# Designing a nanobody against thioredoxin

The target is thioredoxin from Candidatus Midichloriaceae.

Target sequence: MLPVTDKEFKQEIEEYDGLAIVDFWAEWCGPCKAFMPILKEVTEKIEVRVKVMSMDIDENPDTPTRFGVRSIPTLMMFKKGKHIDTKVGSMQRDALEEWIKSNA

Starting nanobody, numbered sequentially along the chain: QVQLQESGGGLVQAGGSLRLSCAASGNTSSIVRMGWYRQAPGKEREFVASILRSGSTYYADSVKGRFTISRDNAKNTVYLQMNSLKPEDTAVYYCAVRTVSRGGPVELSDYWGQGTQVTVSS

In silico complex, binder last:
């Protein structure tokens, strides 16, 4: 799962003409690190084209503030560059799959 | 729940140096990040530097190589050494501390100092 930075967020997410998910996380966040393999596995196997990127909130302070991230892990979904939904906390595999498919 | 006391601001000539200090008190055991933001007149508050509990440091591009953040864990104090100051570094500098709470998602709480003025004359 590729990282996205504050500098690249517009280009990578807001100018992306498709479905994208940003996973906000931090190195000290145990639940974030436990969830990442689940997110990677589901998005690699799902038959929906989705761009998945991670953002370290300690390295990238501007974007999390702009989008009001107040807890982690937080997933934000973007469609054709527009923020369309947010999920706070870890998700079960089935719930994550349904969330992606329903917004595709 | 966390109180912050800043010091070290002032007026300095371009090319000079200042050292900012911020002491945290109260419920400090849950602090995961200490750092500095700044706000120039008419501009939004912007990130300057941070230091994590682990000791990892992060800097805005505009200050890399000139500013150094450090921490005295025994005193719960963070320092910002500002060298090679430029007029564009003029701003109110705010100490910021992030605490976390346990939960399914980890909740983030940010605490801010009162701010200290740094003025760099040309």

All structures and changes in binding described here come from computation, not from measurement.

## Arginine in place of Ser101

What does arginine do in place of the binder's Ser101, a CDR3 residue with no steady target contact?

It is predicted to strengthen binding greatly. Arg101 makes no steady contact either, so the contacts leave the gain unexplained. This candidate becomes the template, the best design so far, which serves as the base and comparison until another beats it.

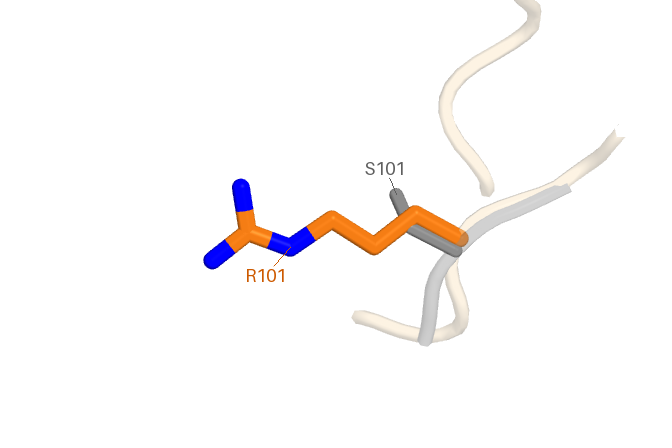
Arginine in place of Ser101, with no target residue near enough to draw; close-ups show old side chains in gray, new ones in orange and target residues in blue. Each close-up shows one of several predicted models, with close polar atoms joined by dashes; the discussion ignores those that don't recur across predictions.

## Methionine in place of Gly103, histidine in place of Leu108

In CDR3, Gly103 grazes the target's Pro31, while Leu108 rests on its Trp28 and Arg70 and forms a backbone hydrogen bond with Arg70. How do methionine and histidine fare there?

The pair brings a large predicted loss and is dropped. Met103 finds no steady partner, and His108 meets the target's Ile57 and Asp58 instead. The binder shifts, gaining bonds to Glu59 but losing its framework contacts with Pro61 and Lys7. Losing the Arg70 anchor may be responsible, though neither mutation is isolated.

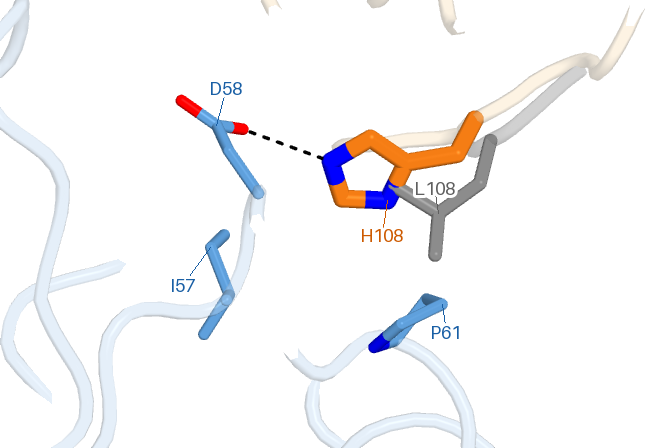
Histidine in place of Leu108 near the target's Ile57, Asp58 and Pro61, with the old binder laid onto the new pose.

## Leucine in place of Arg33 and Val106

Arg33 in CDR1 brushes the target's Ile57, Asp58 and Pro61. Val106 in CDR3 lies against its Trp28 and Pro31, with a backbone bond to Ile72. What if both become leucine?

Binding is predicted to weaken sharply, so the template stays. Leu33 only grazes Asp58, and Leu106 keeps the backbone bond but trades Pro31 for Cys29. These modest changes do not reveal which mutation costs more.

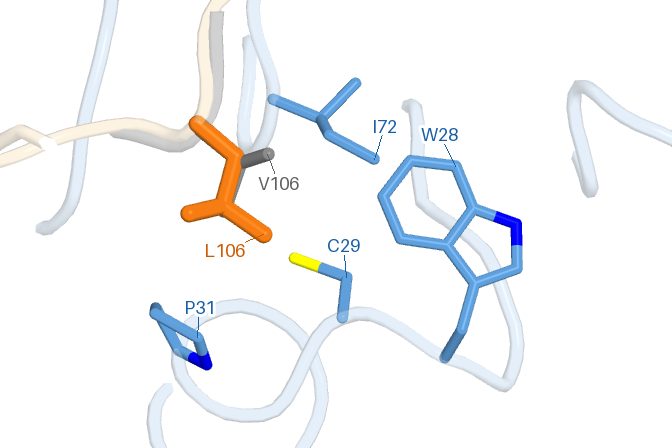
Leucine in place of Val106, with the target's Trp28, Cys29, Pro31 and Ile72.

## Histidine in place of Arg33, glycine in place of Arg98

Can histidine and glycine stand in for Arg33 and CDR3's Arg98, both in slight contact with the target's Ile57?

Together they are expected to hurt badly and are discarded. No reliable pose emerges. Removing two positive charges near the target's acidic Asp58 is one possible cause.

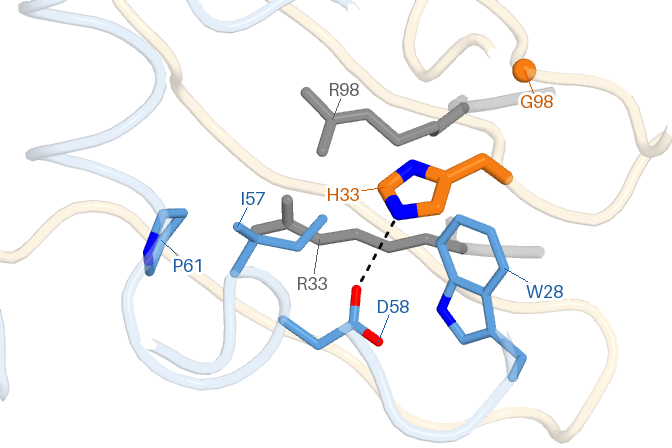
Histidine in place of Arg33 and glycine in place of Arg98, with the target's Trp28, Ile57, Asp58 and Pro61.

## Isoleucine in place of Leu52, phenylalanine in place of Arg98

Leu52 in CDR2 leans on the target's Asp58, and Arg98 skims its Ile57. What follows from isoleucine and phenylalanine here?

The predicted loss is large, and neither is kept. The binder's placement becomes uncertain, leaving no contacts to explain the result. Both failed placements so far involve removing Arg98, but never alone.

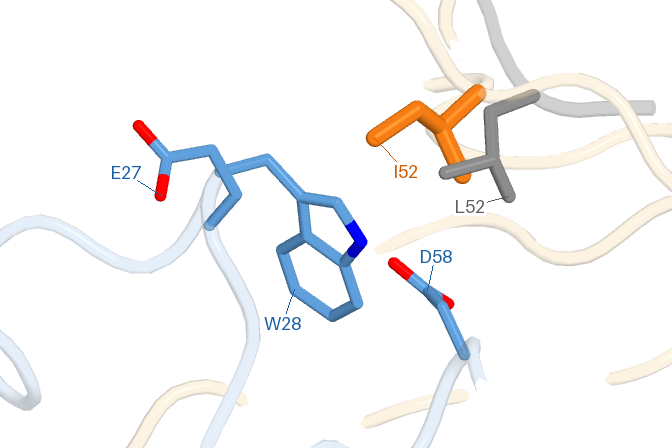
Isoleucine in place of Leu52, with the target's Glu27, Trp28 and Asp58.

## Aspartate in place of Gly104, isoleucine in place of Glu107

In CDR3, Gly104 lightly touches the target's Pro31, and Glu107 its Arg70 and Ser71. What do aspartate and isoleucine bring?

They are predicted to improve binding, and this candidate becomes the template. Asp104 settles against Pro31 and Ser90, hydrogen bonding to both Ser90's backbone and its side chain, while Ile107 remains peripheral. A carboxylate accepts hydrogen bonds well, making Asp104 the likelier contributor, though it is not tested alone.

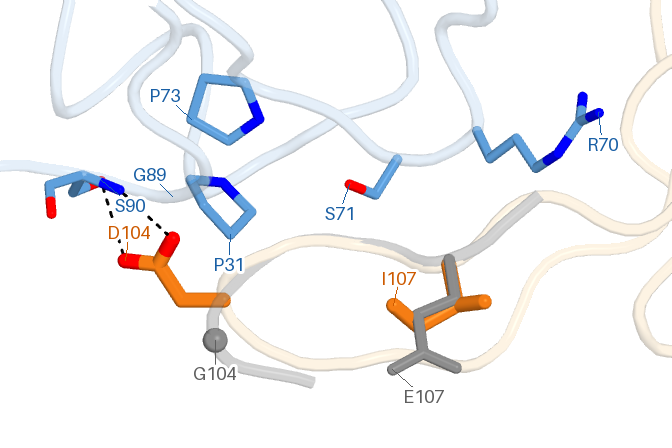
Aspartate in place of Gly104 and isoleucine in place of Glu107, with the target's Pro31, Arg70, Ser71 and Ser90.

## Serine in place of Tyr58

The binder's Tyr58, in CDR2, lies across the target's Asp58 and Glu59. What happens with serine there?

Binding is predicted to weaken greatly, and tyrosine stays. Ser58 just reaches Glu59, suggesting that a hydroxyl cannot replace the ring's broad surface.

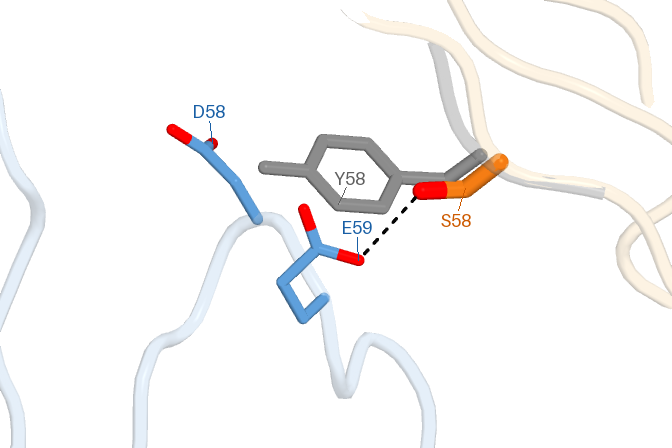
Serine in place of Tyr58, with the target's Asp58 and Glu59.

## Methionine in place of Arg33

In this template, Arg33 hydrogen bonds to the target's Ile57 backbone and forms a salt bridge with its Asp58. How does methionine compare?

Predicted binding is about the same, so the template stands. Met33 has no steady contact, which suggests that those polar bonds add little net benefit here.

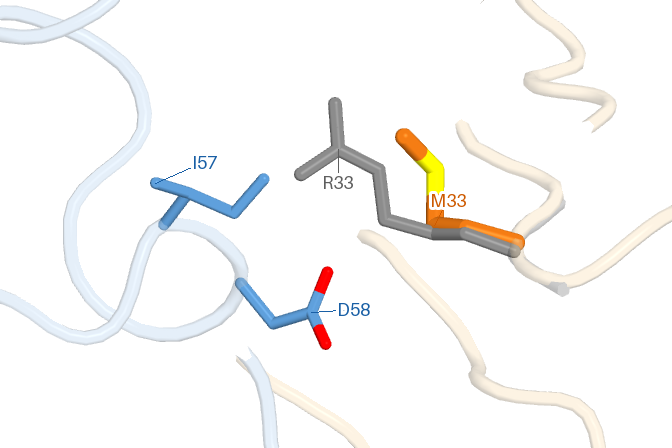
Methionine in place of Arg33, with the target's Ile57 and Asp58.

## Aspartate in place of Tyr58

What if aspartate takes over from the binder's Tyr58, against the target's Asp58 and Glu59?

This is expected to hurt severely and is set aside. The new residue has no steady contact. Although Leu108 gains the target's Ile57, the framework's Phe47 loses Pro61 and its Asp61 loses the salt bridge to Lys7. Charge repulsion probably compounds the missing ring.

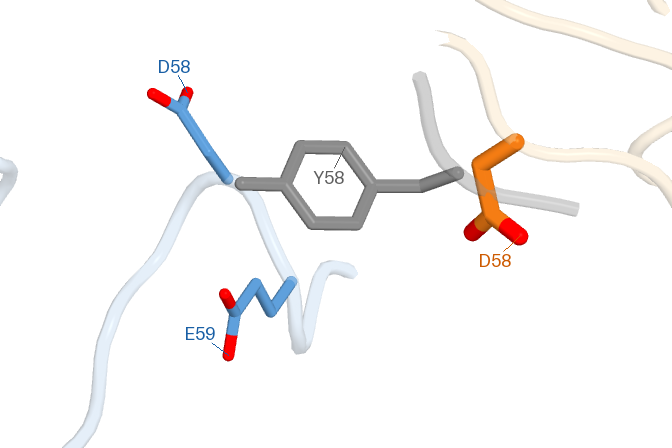
Aspartate in place of Tyr58, with the target's Asp58 and Glu59.

## Aspartate in place of Ile107, glycine in place of Leu108

Ile107 skims the target's Arg70 and Ser71, while Leu108 presses on both and on Trp28. How do aspartate and glycine perform?

A large predicted loss rules them out, and no dependable pose is found. Glycine removes a hydrophobic side chain and loosens the backbone that bonds to Arg70, a plausible cause, though aspartate may contribute.

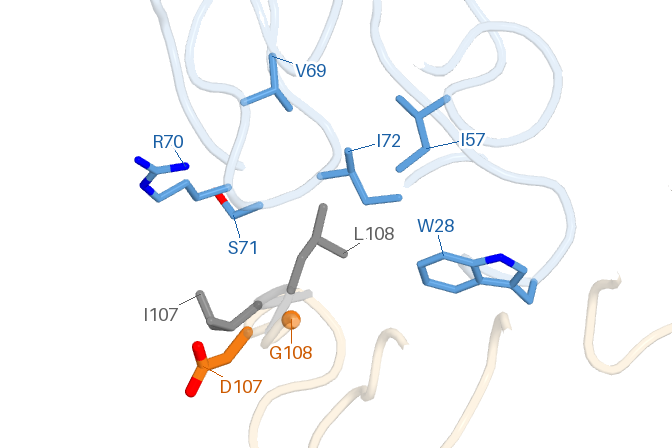
Aspartate in place of Ile107 and glycine in place of Leu108, laid onto the earlier pose near the target's Trp28, Arg70 and Ser71.

## Glycine in place of Pro105

Pro105 in CDR3 sits against the target's Ser71, Val88 and Gly89. What does glycine change?

It is predicted to impair binding, so proline remains. Gly105 only brushes Ile72 and Pro73, and neighboring Asp104 loses its Pro31 contact and both Ser90 bonds. Proline's rigid ring probably holds this stretch in position.

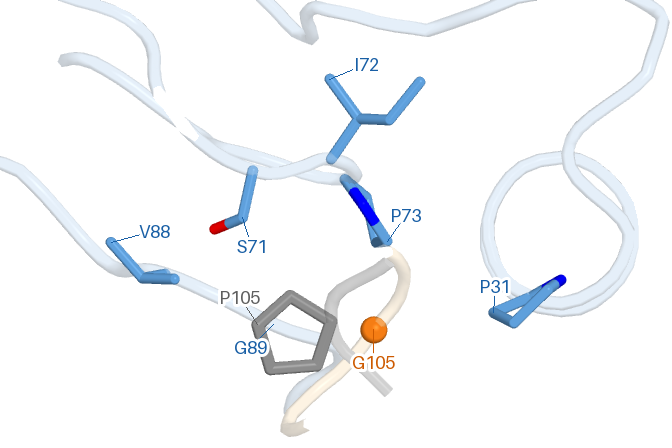
Glycine in place of Pro105, with the target's Ser71, Ile72, Pro73, Val88 and Gly89.

## Serine in place of Tyr58 and Ile107

What comes of serine at both Tyr58, which covers the target's Asp58 and Glu59, and Ile107, which grazes its Arg70 and Ser71?

Binding is predicted to weaken steeply, and the template holds. Ser107 keeps the light contacts and Pro105 gains Ile72, but Ser58 has no steady partner and Phe47 leaves the target's Pro61. Since Ser58 alone brings a large predicted loss, it likely suffices here.

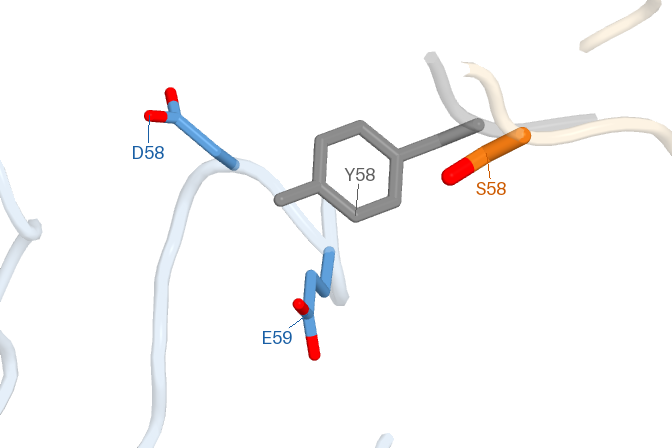
Serine in place of Tyr58, with the target's Asp58 and Glu59.

## Aspartate in place of Val106

Val106 now contacts the target's Trp28, Cys29 and Pro31 and bonds to its Ile72 backbone. How does aspartate fare?

Little change is predicted, and valine stays. Asp106 keeps only Trp28 and the backbone bond, while the binder's Arg102 gains a hydrogen bond to Trp28's backbone and Pro105 reaches Ile72. These additions may offset the lost packing.

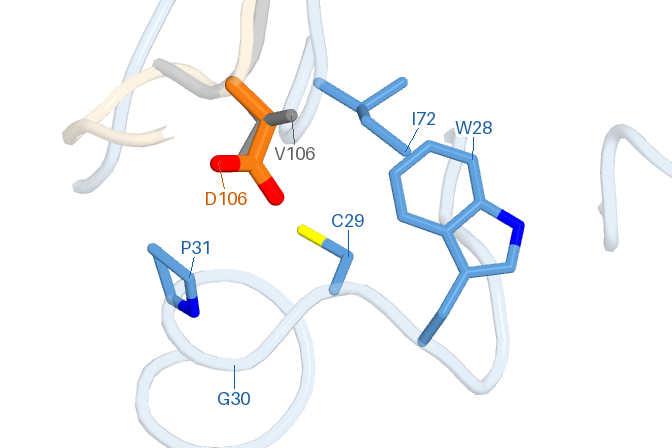
Aspartate in place of Val106, with the target's Trp28, Cys29, Pro31 and Ile72.

## Histidine in place of Leu52

What is the effect of histidine where Leu52 rests on the target's Asp58?

It is expected to hurt considerably and is not adopted. His52 still lies against Asp58, so the contacts offer no explanation. Leucine's shape may simply fit better.

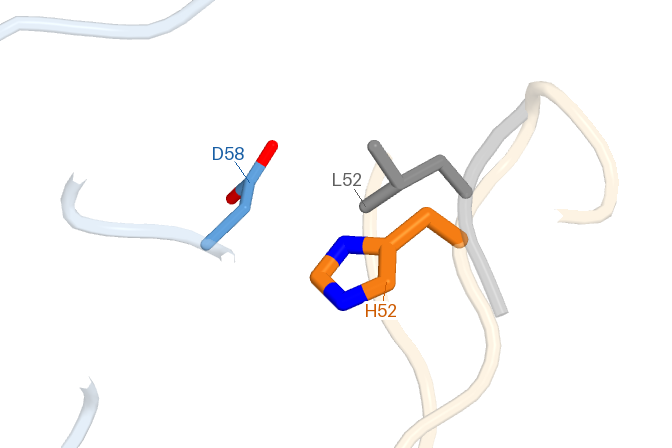
Histidine in place of Leu52, with the target's Asp58.

## Glutamate in place of Val106

And glutamate, where Val106 meets the target's Trp28, Cys29, Pro31 and Ile72?

Predicted binding holds roughly level, leaving the template unchanged. Glu106 gives up Trp28 but keeps the rest, and the binder's Leu52 and Ser54 pick up the target's Glu27. The Ile72 backbone bond, possible with either acid, may matter more than the side chain.

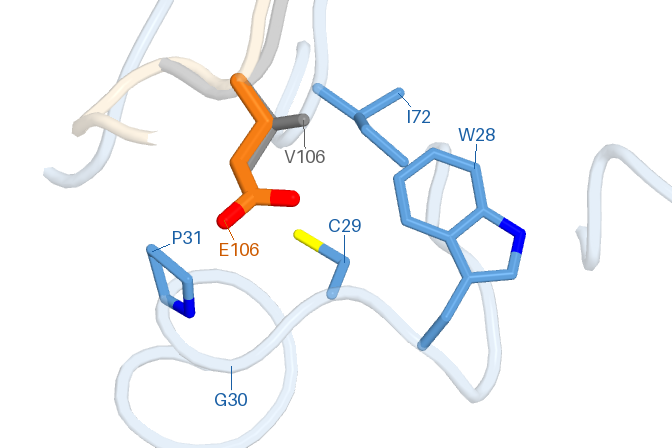
Glutamate in place of Val106, with the target's Trp28, Cys29, Pro31 and Ile72.

## Arginine in place of Tyr58

How does arginine behave in place of the binder's Tyr58, over the target's Asp58 and Glu59?

A large loss is predicted, and tyrosine is retained. Arg58 contacts Glu59 and hydrogen bonds to its backbone, but loses Asp58 and forms no salt bridge. Opposite charge apparently cannot replace a flat ring spanning both residues.

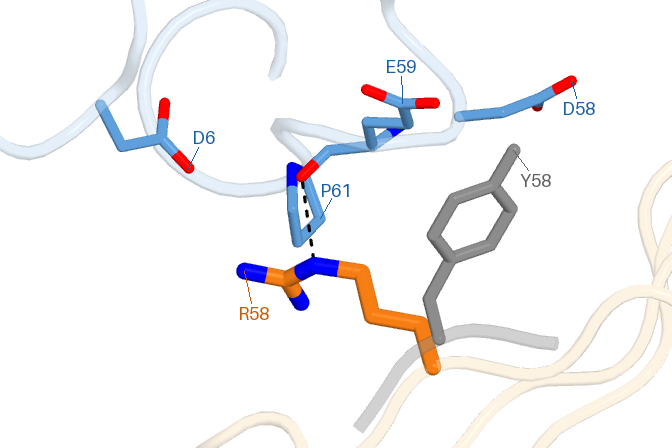
Arginine in place of Tyr58, with the target's Asp58, Glu59 and Pro61.

## Tyrosine in place of Val100 and Leu108

CDR3's Val100 and Leu108 both touch the target's Trp28, and Leu108 also holds Arg70 and Ser71. What do two tyrosines do?

They are predicted to impair binding and are dropped. Yet both keep their contacts, and Tyr108 adds Ile57, Ile72 and a bond to Val69's backbone. The binder's Ser54 and Arg98 gain contacts too. The contacts do not explain the loss, though crowding around Trp28 is conceivable.

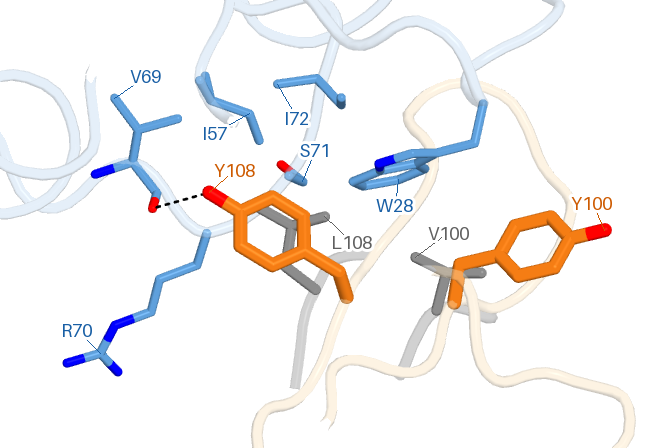
Tyrosine in place of Val100 and Leu108, with the target's Trp28, Ile57, Val69 and Arg70.

## Valine in place of Ser50

Ser50 in CDR2 only brushes the target's Asp58. What difference does valine make?

It is predicted to weaken binding greatly, so serine stays. Val50 makes the same faint contact, but the binder's Tyr58 comes off Asp58 and hydrogen bonds to Glu59. The branched side chain may displace that ring.

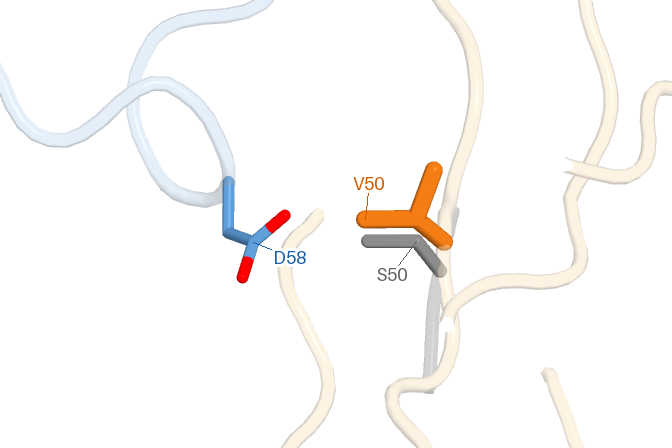
Valine in place of Ser50, with the target's Asp58.

## Phenylalanine in place of Gly103

What does phenylalanine do where Gly103 grazes the target's Pro31?

No appreciable change is predicted, and the template stands. Phe103 stacks against Pro31, and the binder's Leu52 and Ser54 reach Glu27. The position seems to accept bulk without rewarding it.

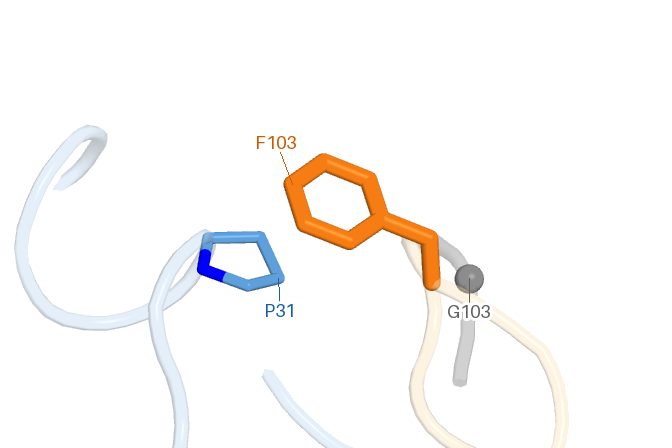
Phenylalanine in place of Gly103, with the target's Pro31.

## The best design

The best design has arginine in place of Ser101, aspartate in place of Gly104 and isoleucine in place of Glu107. Its interface is confidently modelled, with a large predicted gain over the start.

Final sequence: QVQLQESGGGLVQAGGSLRLSCAASGNTSSIVRMGWYRQAPGKEREFVASILRSGSTYYADSVKGRFTISRDNAKNTVYLQMNSLKPEDTAVYYCAVRTVRRGDPVILSDYWGQGTQVTVSS

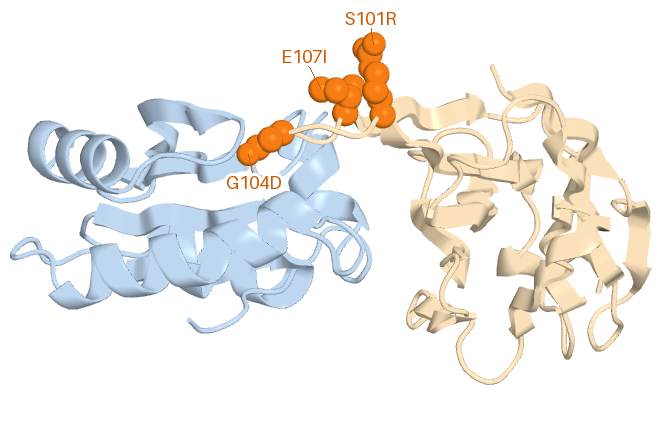
The final complex, with the target pale blue, the binder pale orange and side chains that differ from the start as orange spheres.

## What this target wants

The predictions favor a CDR3 that runs past the target's Trp28 and forms backbone bonds to Ile72 and Arg70, from binder positions 106 and 108. They favor rigid proline at 105, and aspartate at 104, reaching the target's Ser90, together with isoleucine at 107. Arginine at 101 is favored for reasons the contacts leave open. Leucine is the safest choice at 108, although its alternatives come only in pairs.

At the target's Asp58 and Glu59, shape appears to count for more than charge: the binder does best with an aromatic Tyr58, an aliphatic Leu52 and a small Ser50. Framework contacts from Phe47 to the target's Pro61 and from Asp61 to its Lys7 complete the interface.

Methionine at 33, phenylalanine at 103 and either acid at 106 are tolerated without predicted gain. The predictions argue against small or charged replacements for Tyr58, histidine at 52, valine at 50, glycine at 105 and paired tyrosines at 100 and 108, and suggest caution in removing Arg98.